# Fitting an antibody to a helix and strand of an antitoxin

This site on an addiction module antitoxin from Gammaproteobacteria poses a mixed chemical problem. Greasy side chains from a strand and a helix lie beside polar asparagines and a run of glutamates, so a binder must cover hydrophobic surface without leaving charges buried and unpaired. All structures and binding outcomes here are computed predictions, not measurements.

Target sequence: MNINFTDEFRQHVRRLGRRYRSIRGDLTSLLEQLEAGETPGDQIQGTGYTVYKARVKNSDARRGKTGGYRVIYYIQTESSVTLLAMYSKSDQADIGVEAVRRILGHHLERN

Starting antibody Fv: VH: QVQLQQSGTELVMPGASVKMSCKASGYTFTKHFMHWVKQRPGQGLEWIGSIHPGLGVASHNEKFKGKATLTVDESSSTAYMQLSSLTSEDSAVYFCSRVAELTTAMAYWGQGTSVTVSS VL: DIVLTQSPAILSVSPGERVSFSCRASQNVGNKLHWYQQRTNESPRLIIKYATTLHSGIPSRFSGSGSGTDFTLSINSVESEDIADYYCQQSKSSPKTFGGGTKLELK

Binder residues are marked HC (heavy chain) or LC (light chain) and numbered sequentially along each chain. Each variant is built on the incumbent, the best design so far, and its changes carry forward only if it takes that place.

## 1. HC positions 32 and 59

Q: What is the effect of changing HC histidine 32 to tyrosine and HC serine 59 to glutamine?

A: Neutral: predicted binding is about the same. In CDR-H1, tyrosine lies against target Asn2 and Glu35, where histidine makes hydrogen bonds. In CDR-H2, glutamine keeps contact with target Thr28 and adds a hydrogen bond to Glu32. HC Glu101 loses its bond to the target Met1 backbone. Gains and losses may cancel.

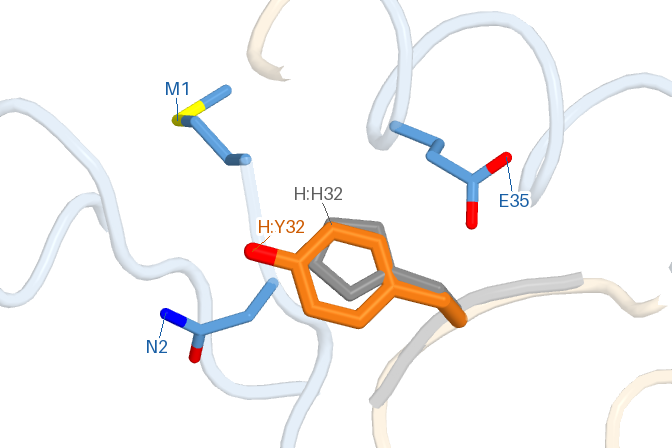
HC histidine 32 to tyrosine beside target Met1, Asn2 and Glu35, with the old side chain gray, the new orange and the target blue. These views use one predicted model apiece and draw its polar contacts as dashes; some don't hold up in repeat predictions, and the text doesn't count them.

## 2. HC positions 33 and 104

Q: Does changing HC phenylalanine 33 to tryptophan and HC threonine 104 to isoleucine worsen binding?

A: Yes, predicted binding is far worse. HC Phe33 in CDR-H1 rests on target Thr28, Leu31, Glu32 and Glu35, while HC Thr104 in CDR-H3 grazes target Ala36. The variant cannot be placed reliably. Tryptophan may crowd the helix, but neither change is tested alone.

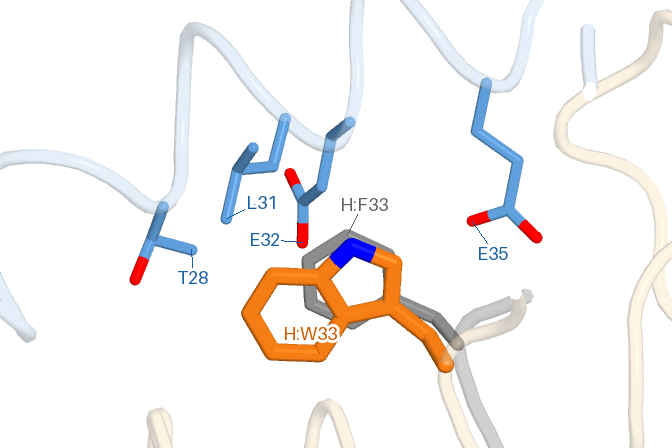
HC phenylalanine 33 to tryptophan, with target Thr28, Leu31, Glu32 and Glu35.

## 3. HC position 55

Q: Is HC leucine 55 to phenylalanine affinity-enhancing, affinity-reducing or affinity-neutral?

A: Affinity-neutral, as modelled. This CDR-H2 leucine contacts target Phe5, and the ring also reaches Phe9, Val13, Arg24, Leu27 and Leu31. The wider coverage brings no clear benefit.

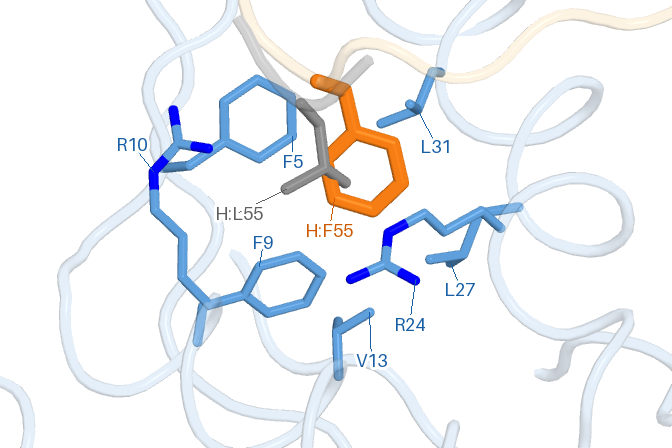
HC leucine 55 to phenylalanine, with target residues including Phe5, Phe9 and Leu27.

## 4. HC position 31

Q: How does HC lysine 31 to proline affect binding?

A: Unfavourably: predicted binding suffers greatly. The CDR-H1 lysine touches target Asn2, hydrogen-bonds to Asn4 and pairs backbone to backbone with Ile3. With proline, no trustworthy bound arrangement emerges. Its ring restricts the backbone and may prevent this pairing with the strand.

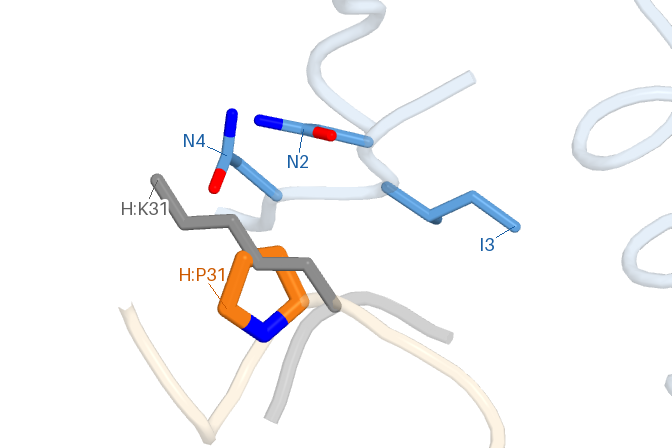
HC lysine 31 to proline, with target Asn2, Ile3 and Asn4.

## 5. HC position 104

Q: Is the HC threonine 104 to aspartate variant worse than the incumbent?

A: No, it is predicted to bind better and becomes the incumbent. Threonine only brushes target Ala36, whereas aspartate sits near target Glu38. Like charges should repel, so the contacts do not explain the gain.

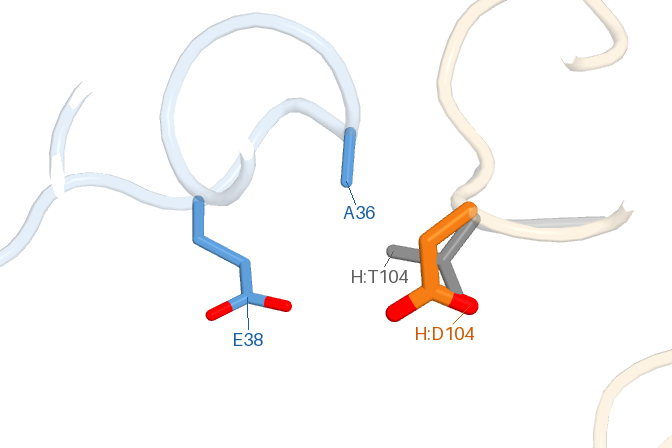
HC threonine 104 to aspartate, with target Ala36 and Glu38.

## 6. HC position 103

Q: Does HC threonine 103 to alanine enhance, reduce or preserve affinity?

A: It preserves predicted affinity. Either residue at this CDR-H3 position only skims target Glu35 and Ala36, suggesting that threonine's hydroxyl and methyl groups contribute little.

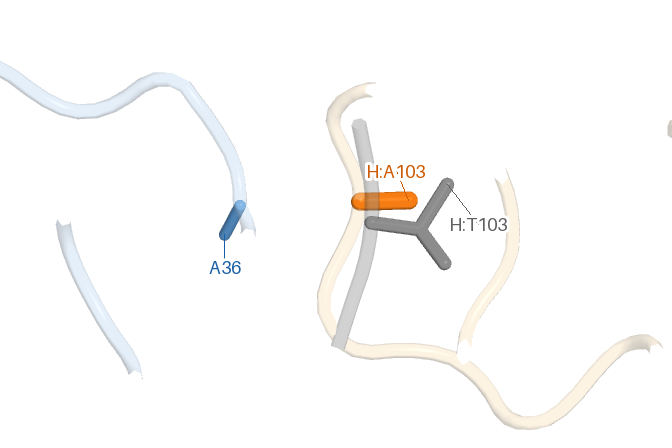
HC threonine 103 to alanine, with target Ala36.

## 7. HC position 33

Q: What is the effect of HC phenylalanine 33 to tyrosine?

A: Unfavourable: modelled binding falls sharply. Both rings lie on target Thr28, Leu31, Glu32 and Glu35, and the backbone hydrogen bond to Glu35 survives, so the contacts show no cause. The added hydroxyl may be costly to bury in a snug space.

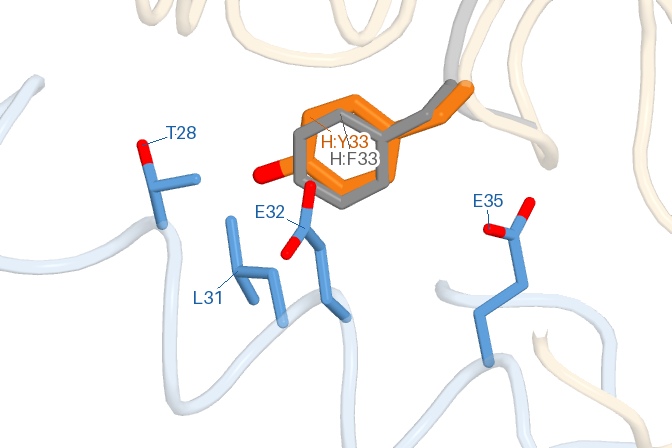
HC phenylalanine 33 to tyrosine, with target Thr28, Leu31, Glu32 and Glu35.

## 8. HC positions 33 and 99

Q: Does changing HC phenylalanine 33 to glycine and HC valine 99 to alanine worsen binding?

A: Yes, the prediction is far worse. Glycine keeps the backbone bond to target Glu35 but loses all the ring's packing. In CDR-H3, alanine gives up valine's contact with that glutamate. CDR-H2 contacts also shift, with HC His52 replacing HC Val57 against target Leu31. Lost packing is the likely cause, though each change's share is unknown.

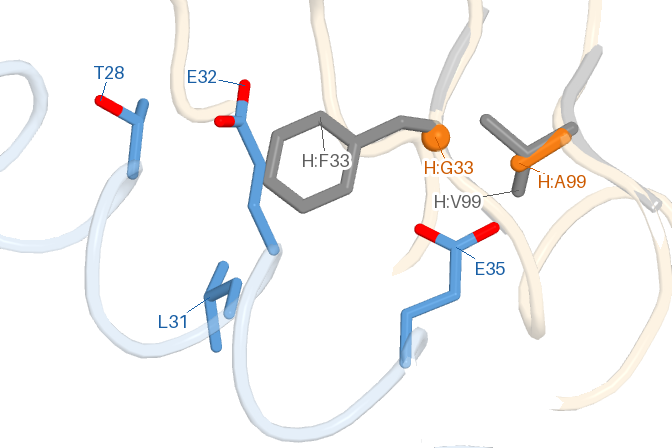
HC phenylalanine 33 to glycine and HC valine 99 to alanine, with target Thr28, Leu31, Glu32 and Glu35.

## 9. LC position 96

Q: Is LC lysine 96 to arginine affinity-enhancing, affinity-reducing or affinity-neutral?

A: Affinity-neutral in the prediction. The CDR-L3 lysine forms a salt bridge with target Glu32, which arginine hardly reaches. A nearby positive charge may suffice, or the bridge may matter little.

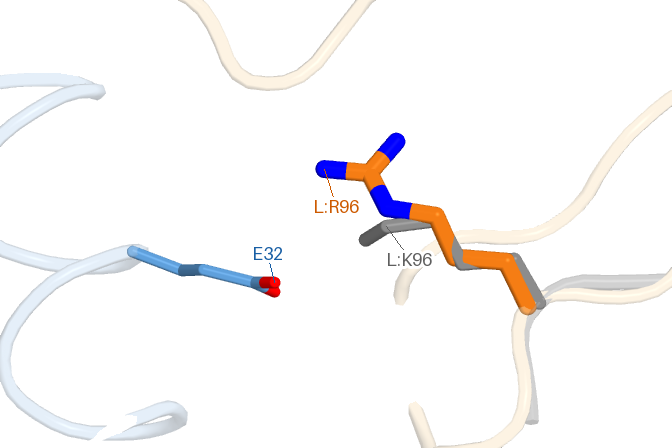
LC lysine 96 to arginine, with target Glu32.

## 10. HC position 58

Q: How does HC alanine 58 to threonine affect binding?

A: Predicted binding is essentially unaltered. Alanine in CDR-H2 grazes target Gly25 and Thr28. Threonine gains a backbone hydrogen bond to Thr28, perhaps offset by the loss of the bond between HC Ser50 and target Glu32.

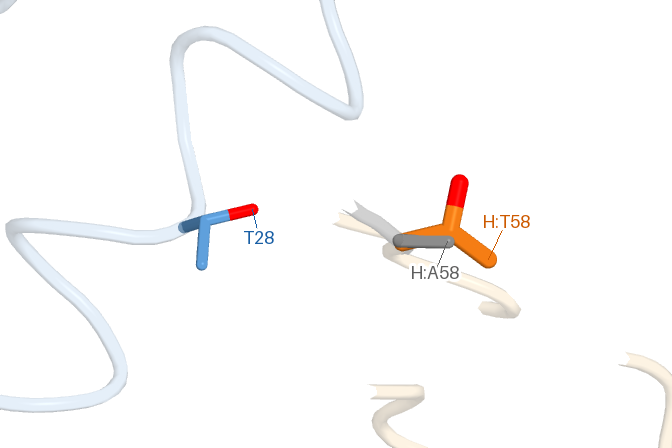
HC alanine 58 to threonine, with target Thr28.

## 11. HC position 58

Q: Is the HC alanine 58 to proline variant worse than the incumbent?

A: No, their predicted binding is comparable. Alanine's light touch gives way to no stable contact, HC Ser50 loses its bond to target Glu32, and HC Val57 leaves target Leu31. This peripheral position appears tolerant.

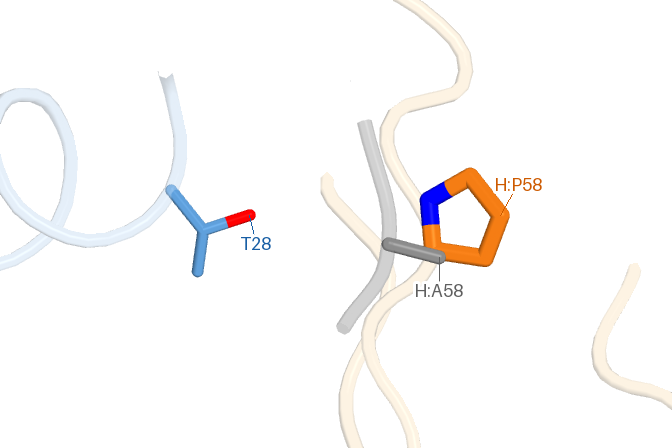
HC alanine 58 to proline, with target Thr28.

## 12. HC position 99

Q: Does HC valine 99 to histidine enhance, reduce or preserve affinity?

A: It reduces predicted affinity. Valine's packing against target Glu35 becomes a hydrogen bond, while HC His32 loses its own bond to that glutamate. The variant seems to trade one polar partner for another at the cost of nonpolar contact.

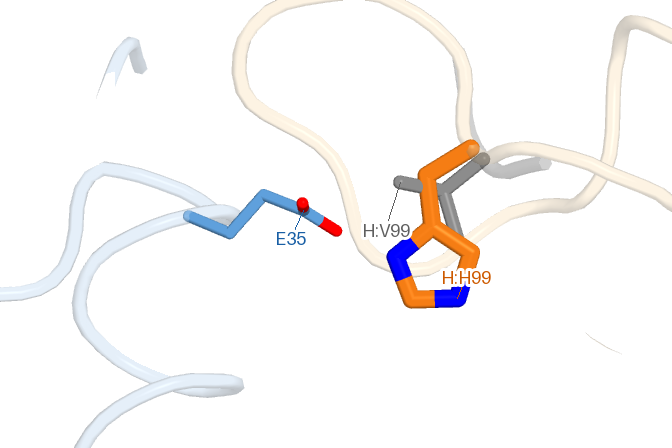
HC valine 99 to histidine, with target Glu35.

## 13. HC position 55

Q: What is the effect of HC leucine 55 to phenylalanine, now alongside HC Asp104?

A: Neutral: computed binding stays about level. The ring keeps leucine's contact with target Phe5 and its backbone bond to Arg24, and adds packing against Phe9, Val13, Arg24 and Leu27. HC Val57 loses target Leu31, which may offset the gain.

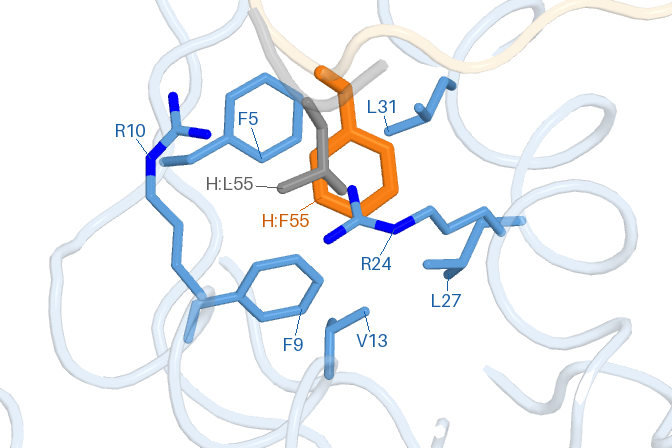
HC leucine 55 to phenylalanine, with target residues including Phe5, Arg24 and Leu31.

## 14. HC position 50

Q: Is the HC serine 50 to threonine variant worse than the incumbent?

A: No, they are predicted to bind comparably. The CDR-H2 serine hydrogen-bonds to target Glu32, while threonine merely brushes Thr28 and Glu32. That bond looks dispensable, consistent with variants 10 and 11.

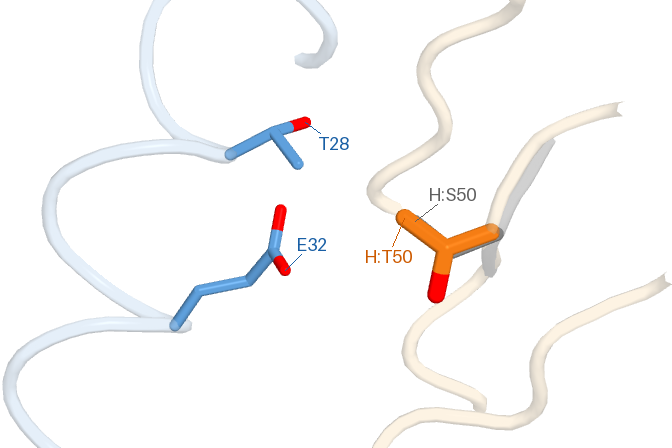
HC serine 50 to threonine, with target Thr28 and Glu32.

## 15. HC position 56

Q: Is HC glycine 56 to isoleucine affinity-enhancing, affinity-reducing or affinity-neutral?

A: Affinity-enhancing, as modelled, and the variant becomes the incumbent. Both residues make only glancing contact with target Arg24, which leaves the gain unexplained. Replacing flexible glycine with a branched residue might steady CDR-H2.

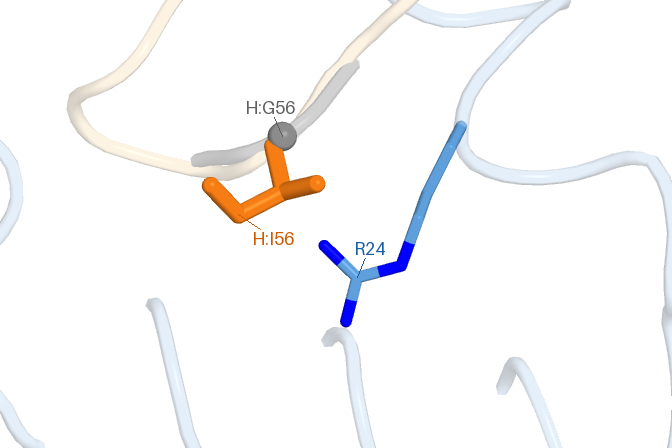
HC glycine 56 to isoleucine, with target Arg24.

## 16. HC positions 31 and 52

Q: How do HC lysine 31 to serine and HC histidine 52 to phenylalanine together affect binding?

A: Favourably: predicted binding improves, and this variant becomes the incumbent. Serine keeps lysine's contacts with target Asn2, Ile3 and Asn4, adding packing against Ile3 and a further hydrogen bond to its backbone. In CDR-H2, phenylalanine covers target Ile3 and Phe5, as histidine does, and also reaches Leu31.

Elsewhere, HC His32 gains packing against target Asn2, and HC Leu55 against target Leu31. HC Gly54 loses its backbone bond to target Arg10, HC Ser59 leaves target Thr28, and HC Asp104 is no longer close to target Glu38. A small polar residue plausibly suits the strand and a nonpolar ring the greasy patch, but neither can be credited alone.

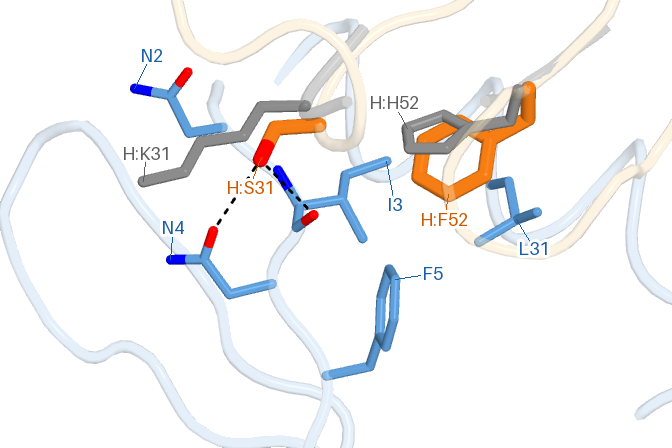
HC lysine 31 to serine and HC histidine 52 to phenylalanine, with target Asn2, Ile3, Asn4, Phe5 and Leu31.

## 17. HC position 31

Q: Is the HC serine 31 to asparagine variant worse than the incumbent?

A: No, predicted binding is comparable, so serine stays. Asparagine retains the packing and backbone pairing with target Ile3 and the bond to Asn4. It loses the extra Ile3 bond and the Asn2 contact, and HC His32 stops packing against target Asn2 and Glu35. The retained strand contacts seem to be enough.

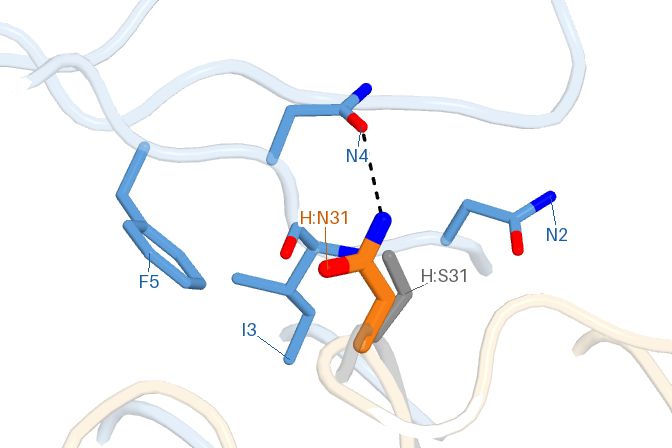
HC serine 31 to asparagine, with target Asn2, Ile3, Asn4 and Phe5.

## The final design

Variant 16 is the overall best, with a confidently modelled interface and far better predicted binding than the start. It carries HC lysine 31 to serine, HC histidine 52 to phenylalanine, HC glycine 56 to isoleucine and HC threonine 104 to aspartate.

Final sequence: VH: QVQLQQSGTELVMPGASVKMSCKASGYTFTSHFMHWVKQRPGQGLEWIGSIFPGLIVASHNEKFKGKATLTVDESSSTAYMQLSSLTSEDSAVYFCSRVAELTDAMAYWGQGTSVTVSS VL: DIVLTQSPAILSVSPGERVSFSCRASQNVGNKLHWYQQRTNESPRLIIKYATTLHSGIPSRFSGSGSGTDFTLSINSVESEDIADYYCQQSKSSPKTFGGGTKLELK

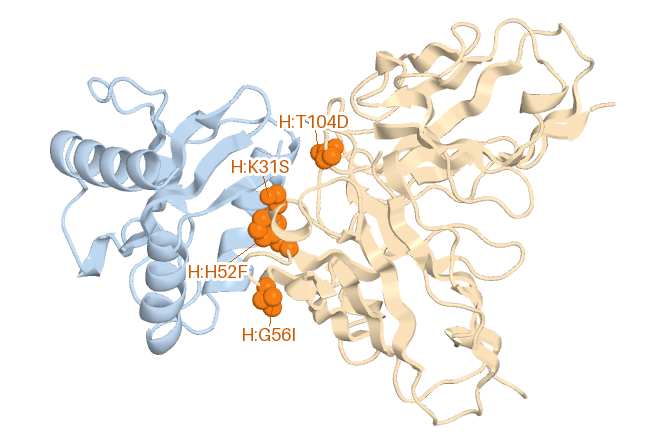
The final complex, with the target pale blue, the binder pale orange and side chains that differ from the start as orange spheres.

## What this target wants from a binder

Against the target helix, the predictions favour phenylalanine at HC 33, with nonpolar HC Val99 beside target Glu35. Along the strand, they favour a polar residue at HC 31, such as serine or asparagine, that preserves backbone pairing with target Ile3. Hydrophobic HC Phe52, HC Leu55 and HC Val57 cover the patch around target Phe5 and Leu31, where a larger ring at HC 55 adds no clear benefit.

At the acidic edge, HC His32 bonds to target Glu35, and LC Lys32 and LC Lys96 pair with target Glu38 and Glu32 respectively, though the last bridge appears expendable. HC Ile56 and HC Asp104 are also favoured, for reasons their contacts do not reveal.

The predictions argue against proline at HC 31, histidine at HC 99 and replacing HC Phe33, even with a residue as similar as tyrosine.